User: A methionine sits on a helix just past a proline-rich loop in my target, a bacterial YCII-related domain-containing protein. I have an 80-residue minibinder aimed at that patch.

Target: MKFLCIYKSSKPEGTPPTQREMAEMGKLIEESVKSGILISTEGCLPSAKGARVRLSSGKFTVTDGPFTESKEIVGGFALIRANSKEEAIEHTKDFLKIAGDGETEVRQIFEPTDFVAPGSEPNHESLVSQWTGESEED

Starting binder: QEPERAESYEEFLELMRQMEEILERLRERDPDGEAVSPLLRFLGAMQWFFFRSGGYANFSEVMPPEDRRELQRLLREARQ

Folding the sequences together gives this model.
């Protein structure tokens, strides 16, 4: 199973980490890749470089950053592999111990096997392949 | 490119891109991750630095000195 972990910091943007925090985060990432837990991770640019785009009642509103009214700003994400939501949560706790005060939203990623008919044994075939009768490319 | 010179936004992003490219090549040759581990440590630390600082702090001031020397060595090796 794959889980998207979205980190939102309670700390203000612009607070640099210490050398110790840098070393601890690097070590966690290295260990997580070696164990097969971490698939990918990306950090966001500061919110001053971002925007929020809203569609409401057919109308678009664009609000440029920085998001100074927000208590929590998305700082980055990780895609992880775990055998359960509970296991993914334990990995997230290890991250938060280093990242500090904030929140990580843990969401299971949709996989093509989630829509396979009961009693079927698909080998990563997509729902499209089942409907069209065509094999998927790698 | 040396970590001290990654003070500018564009120099920092170029260093990140170079490290990601090197990691892709090493992962193909070393699926167990032994050769990639030091670069993953640096990439993770650099992403964390950027998220926390917003690019406003001098990266070389927060990077542990031994890690800075190791990164310089790894980048030289990757340029062959």
């Amino acid at each position: 199973m794959k889980f998207l972990c979205i980190y939102k910091s309670s700390k203000p943007e612009g607070t640099p980490p210490t050398q110790r925090e840098m070393a601890e985060m690097g070590k966690l990432i290295e260990e997580s890749v070696k164990s097969g837990i971490l698939i990918s991770t990306e950090g966001c640019l500061p919110s001053a470089k971002g925007a929020r785009v809203r569609l409401s009642s057919g109308k678009f509103t664009v609000t440029d950053g920085p998001f100074t009214e927000s208590k929590e700003i998305v700082g980055g994400f990780a895609l992880i592999r775990a055998n359960s939501k509970e296991e993914a949560i334990e990995h997230t706790k290890d991250f938060l111990k280093i990242a500090g005060d904030g929140e990580t939203e843990v969401r299971q990623i949709f996989e093509p096997t989630d829509f396979v008919a009961p009693g079927s044994e698909p080998n990563h075939e997509s729902l499209v392949s089942q409907w069209t009768g065509e094999s998927e490319e790698d | 490119q040396e970590p001290e010179r990654a003070e500018s936004y564009e120099e920092f992003l170029e260093l990140m891109r170079q490290m990601e490219e090197i990691l892709e090549r090493l992962r193909e040759r070393d699926p167990d991750g032994e050769a990639v581990s030091p670069l993953l440590r640096f990439l993770g630390a650099m992403q964390w630095f950027f998220f926390r600082s917003g690019g406003y702090a001098n990266f070389s001031e927060v990077m542990p000195p031994e890690d800075r020397r190791e990164l310089q060595r790894l980048l030289r090796e990757a340029r062959q």

Expert: That is target M22. The binder faces the site mainly with its second helix and the loop that follows. Every structure here is computed, and every gain, loss or unchanged result is an estimate, not a measurement. Each mutant is compared with the parent, the best design so far.

User: Binder R41, in the second helix, lies against target G26 and forms a salt bridge with E30. If R to I at position 41 were made, would binding suffer?

Expert: Yes, predicted binding suffers, and the mutant has no reliable placement. Isoleucine cannot pair with E30, which probably matters.

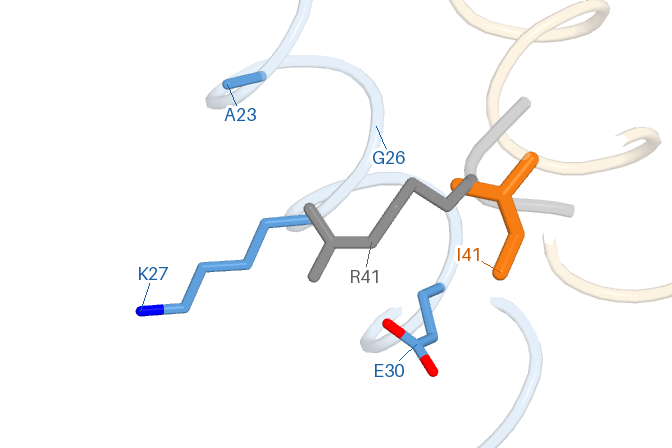
R to I at position 41 near target G26 and E30, with the old side chain gray, the new one orange and target residues blue. Only one of the repeated predictions is pictured each time, with dashes for its possible hydrogen bonds; the discussion ignores those that don't recur across predictions.

User: Take L to V at position 40, Q to Y at 47, F to N at 49 and P to H at 64. The old residues touch target V33, E42, P17 with M22, and (faintly) Q19, respectively. True or false: this favors binding.

Expert: False; it is predicted to disfavor binding. The docking is uncertain. Shrinking two hydrophobic contacts may contribute, but no mutation is isolated.

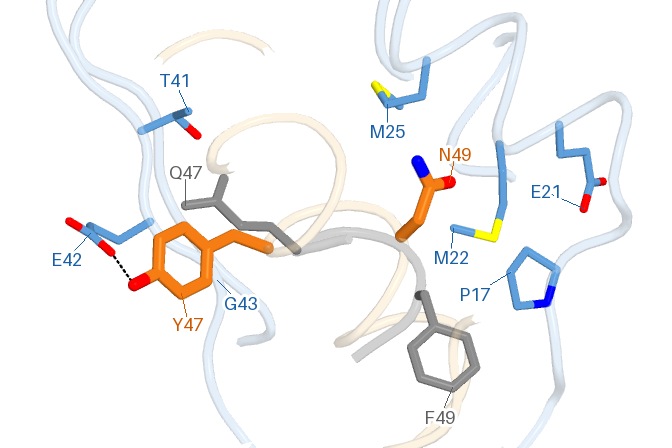
Q to Y at position 47 and F to N at 49, with target P17, M22 and E42.

User: The backbone of binder loop residue E61 hydrogen-bonds to target Q19. Is E to P at position 61 likely to gain or lose affinity?

Expert: Likely to lose predicted affinity. No dependable complex emerges. Proline lacks an amide hydrogen and restricts the backbone, so it may disturb that bond.

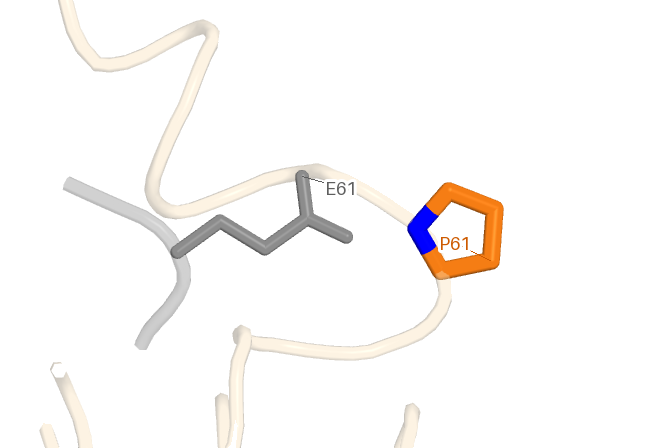
E to P at position 61, laid onto the parent's pose, with no target residue near enough to draw.

User: Binder L40 touches target V33, G44 grazes I29, and S53 meets P16. Binder R52 hydrogen-bonds to the target backbone at G14 and T15, lies along P16 and P17, and pairs with E21, though K11's like charge is close. How do L to F at position 40, G to A at 44, R to M at 52 and S to P at 53 look?

Expert: Poor; modelled binding deteriorates. The pose is unresolved. Losing arginine's polar contacts and putting proline in a helix are both plausible causes.

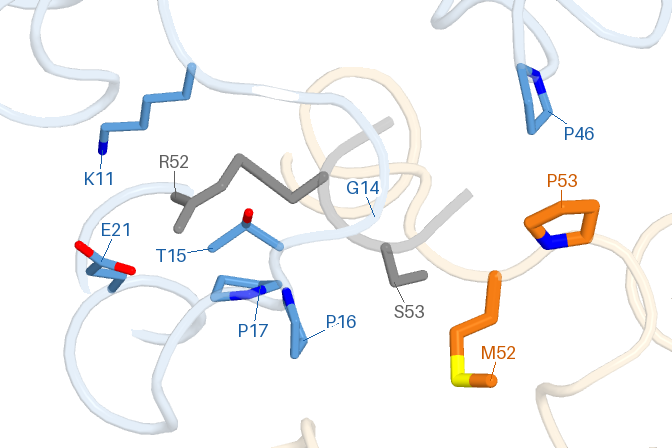
R to M at position 52 and S to P at 53, laid onto the parent's pose beside target T15, P16 and E21.

User: Classify S to Y at position 53, where serine ends the helix against target P16: enhancing, neutral or detrimental?

Expert: Detrimental, by prediction. The binder finds no clear seat, perhaps because the ring is too bulky beside the target loop.

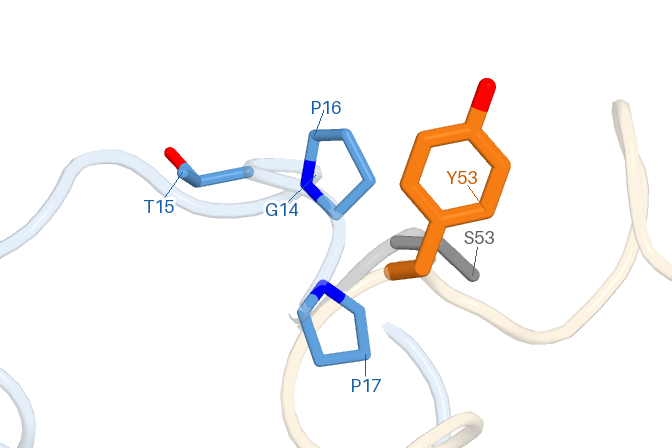
S to Y at position 53 beside target T15 and P16.

User: Binder W48 contacts target P17, M25 and A99, and G54 skims G14 and P46. Would L to F at position 40, W to L at 48, R to Q at 52 and G to I at 54 hurt binding?

Expert: Yes, binding is expected to suffer. No trustworthy arrangement appears. Leucine offers less surface than tryptophan and glutamine lacks arginine's charge, but the blame cannot be divided.

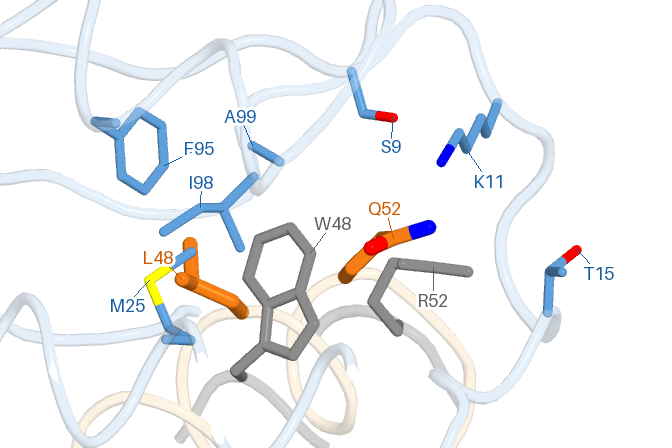
R to Q at position 52 and W to L at 48, laid onto the parent's pose near target K11, T15, M25 and A99.

User: True or false: R to S at position 52 alone, changing the residue along target G14 to P17, favors binding.

Expert: False; computed binding weakens. With no firm pose I can only infer why: serine is too short to line the loop or reach E21.

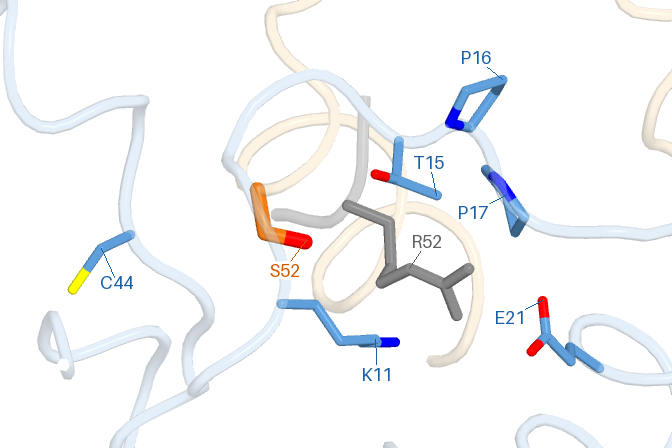
R to S at position 52 with target K11, T15, P17 and E21.

User: Back at the partner of target E30, does R to L at position 41 gain or lose affinity?

Expert: It loses predicted affinity, and the placement is doubtful. Leucine suits helices better than isoleucine, so the missing charge or reach is the likelier shared cause.

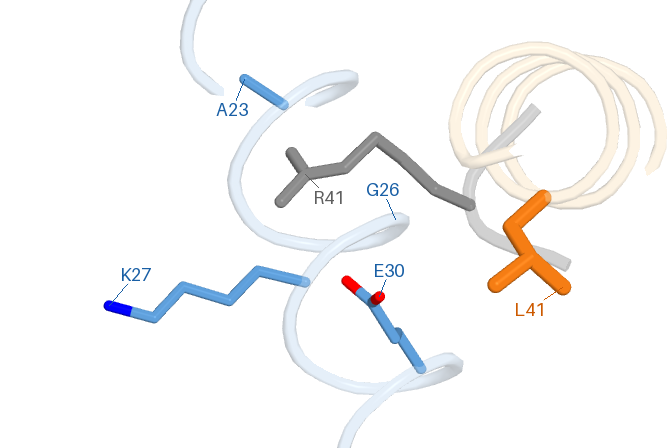
R to L at position 41 near target G26 and E30.

User: Binder F51 rests on target Y7, S9 and G75, and F59 on M22. How do G to D at position 44, F to M at 51, S to F at 53 and F to Y at 59 look?

Expert: Poor in the prediction, with no settled complex. The ring at 53 recalls the tyrosine there, though any of these mutations could contribute.

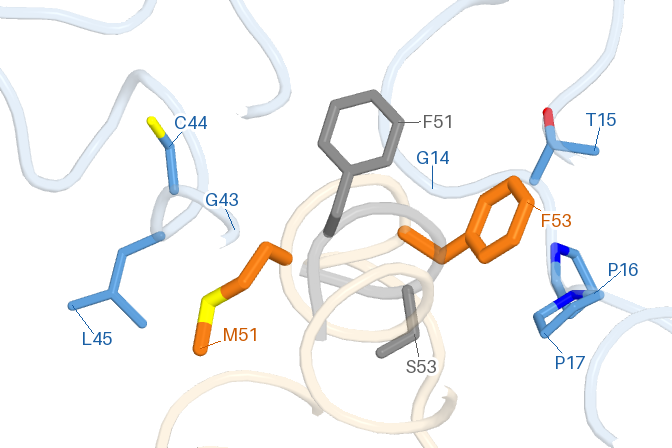
F to M at position 51 and S to F at 53, with target P16, G43 and L45.

User: Binder A57 touches target P16. Classify L to M at position 40, R to N at 52, G to Y at 54 and A to T at 57 together.

Expert: Detrimental, as computed. The binding mode is unclear. Replacing R52 might suffice to explain it, so this says little about the others.

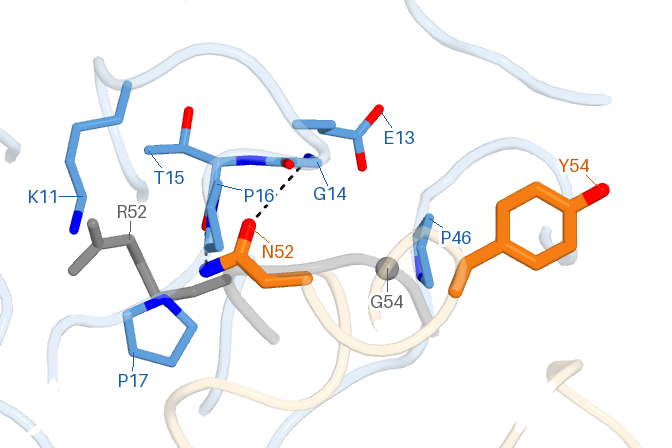
R to N at position 52 and G to Y at 54, with target K11, G14 and P16.

User: Binder Y9, in the first helix, only brushes target K49. Would Y to L at position 9 hurt binding?

Expert: No, predicted binding improves, and this becomes the parent. Leucine is just as marginal against K49. Binder E20 no longer sits near the like-charged target E42, while binder F59 loses M22. The contacts give no clear explanation.

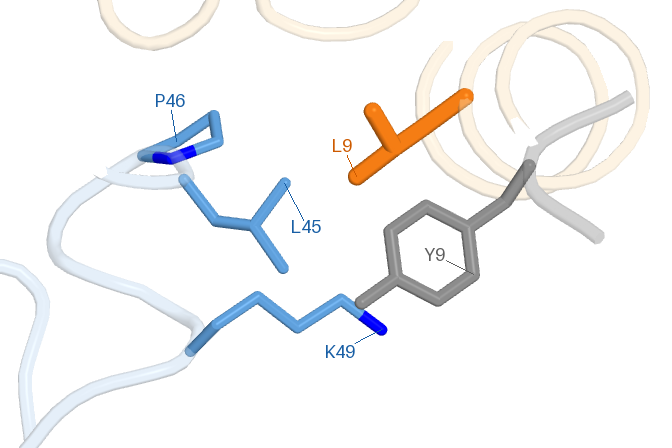
Y to L at position 9 near target L45, P46 and K49.

User: Binder E61 now hardly reaches target Q19. True or false: E to R at position 61 favors binding.

Expert: True in the model, and it is carried forward. Arginine also just grazes Q19, but binder S37 gains a hydrogen bond to target K34, L40 meets E30, and F59 regains M22. The benefit may be indirect.

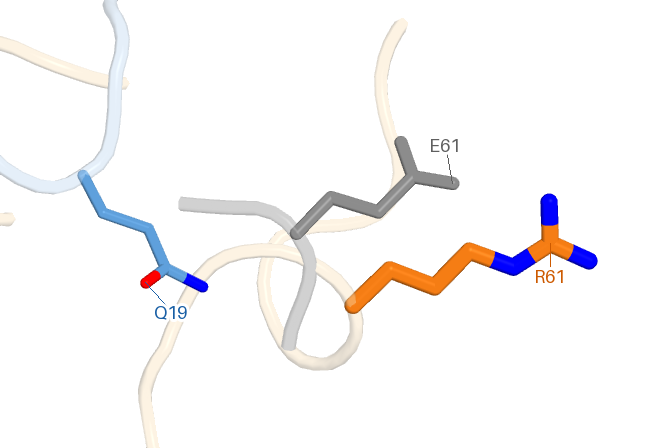
E to R at position 61 beside target Q19.

User: Binder G44 lightly touches target G26 and I29. Assess G to D at position 44 alone.

Expert: It is likely to lose a great deal of predicted affinity. No credible pose remains. Aspartate probably forces bulk and charge into a tight, nonpolar gap between helices.

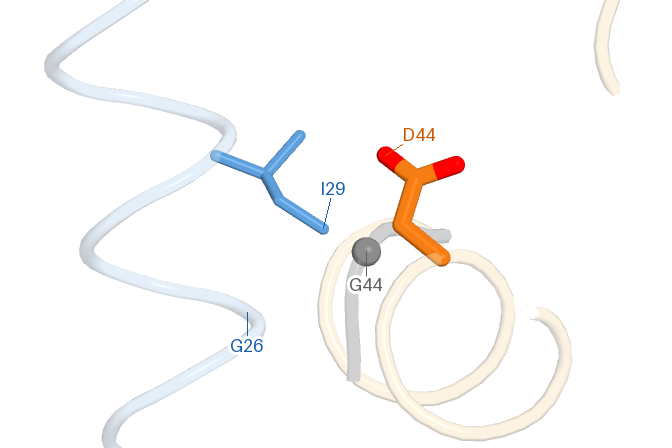
G to D at position 44 facing target G26 and I29.

User: Binder A45 sits against target M22. How does A to V at position 45 look?

Expert: Unremarkable, with predicted binding about unchanged, so the parent stays. Valine adds target M25, but binder W48 loses F95, S37 trades its hydrogen bond to K34 for packing, and E20 nears E42 again. These shifts may cancel.

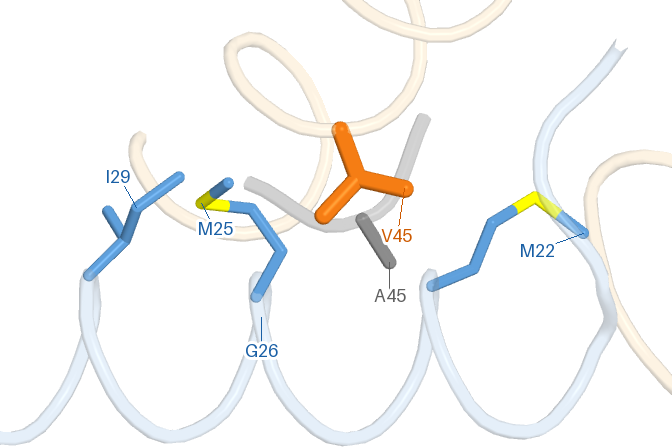
A to V at position 45 with target M22 and M25.

User: In this parent, binder Q47 scarcely contacts target T41. Classify Q to Y at position 47 alone.

Expert: Strongly detrimental, by prediction. The mutant cannot be placed reliably. A rigid ring may not fit beside the target strand where flexible glutamine does.

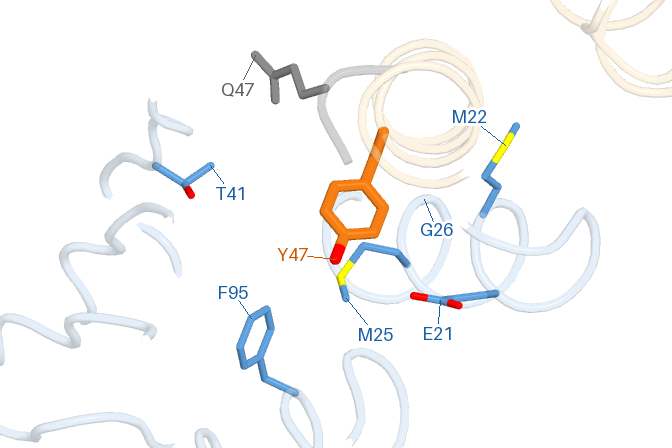
Q to Y at position 47, laid onto the parent's pose near target M25, T41 and F95.

User: Binder S37 hydrogen-bonds to target E30 and K34, F49 covers P17 and M22, V62 touches M22 and bonds to Q19 through its backbone, and P64 rests on Q19. Would S to A at position 37, F to Y at 49, V to A at 62 and P to T at 64 hurt binding?

Expert: No, modelled binding improves, making this the parent. Binder A37 nestles against target V33 and K34, Y49 extends to P16, A62 keeps only light contact, and T64 stays on Q19. Binder Q47 now hydrogen-bonds to target E42 and the G43 backbone. Those additions may outweigh the lost contacts, though no single mutation can be credited.

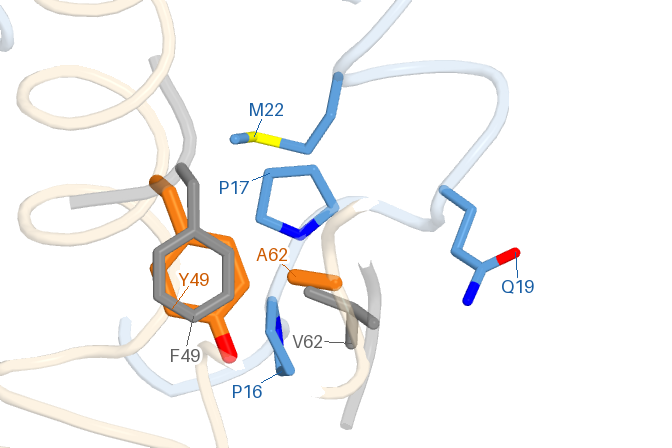
F to Y at position 49 and V to A at 62, with target P16, P17, Q19 and M22.

User: Binder L40 touches target V33, while P31, E34 and L43 make no lasting contact. True or false: P to N at position 31, E to D at 34, L to M at 40 and L to K at 43 favor binding.

Expert: True, as predicted, and all are kept. Binder M40 still meets V33, N31 and D34 stay out of contact, and K43 forms a salt bridge with target E42. That pairing is a plausible cause, but it is not isolated.

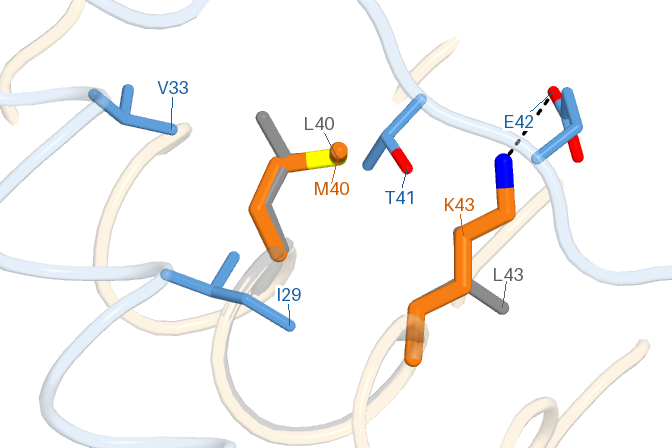
L to M at position 40 and L to K at 43, with target V33 and E42.

User: Binder loop residue A57 now has no consistent target contact. Is A to F at position 57 likely to gain or lose affinity?

Expert: Likely to gain predicted affinity, so it is kept. Binder F57 and A62 both press on target M22, although R61 loses a backbone hydrogen bond to Q19. Aromatic rings pack well against methionine, which probably explains the gain.

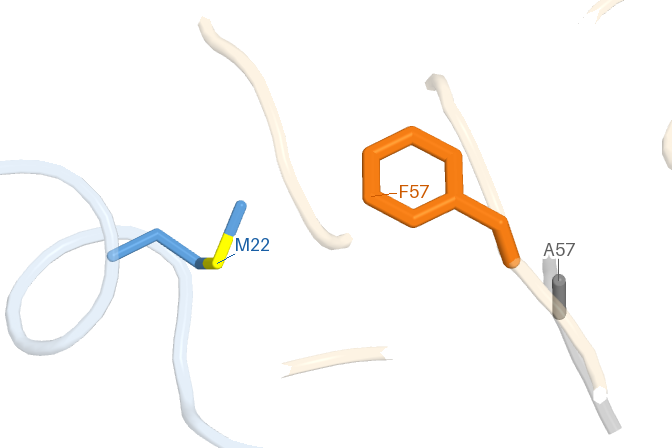
A to F at position 57 beside target M22.

User: Which design is best overall, and what does this target want?

Expert: That last mutant, whose modelled interface is confident and whose predicted binding is far better than the starting design's.

Final binder: QEPERAESLEEFLELMRQMEEILERLRERDNDGDAVAPLMRFKGAMQWYFFRSGGYFNFSRAMTPEDRRELQRLLREARQ

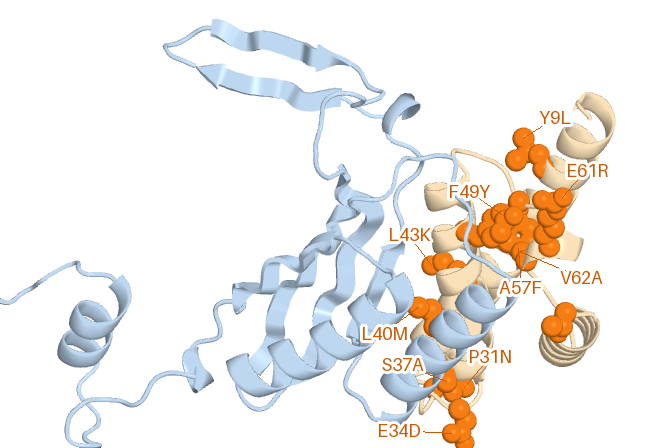
The whole final complex, with the target pale blue, the binder pale orange and side chains that differ from the start as orange spheres.

The predictions favor surrounding target M22 and P17 with aromatic binder residues: W48, Y49 and, on M22, F57. Binder F50 covers target L45 and P46, F51 lies on the strands at S9 and I73 to G75, and A37 and M40 offer nonpolar surface to V33, though none of these is tested alone.

Around that core, they favor binder R41 for target E30, R52 along the G14 to P17 loop, and Q47, probably with K43, for E42. Keep binder G44 and S53 small; position 45 takes alanine or valine. Avoid hydrophobic replacements at 41, shortening R52, aspartate at 44, tyrosine at 47 or 53, and proline at 61.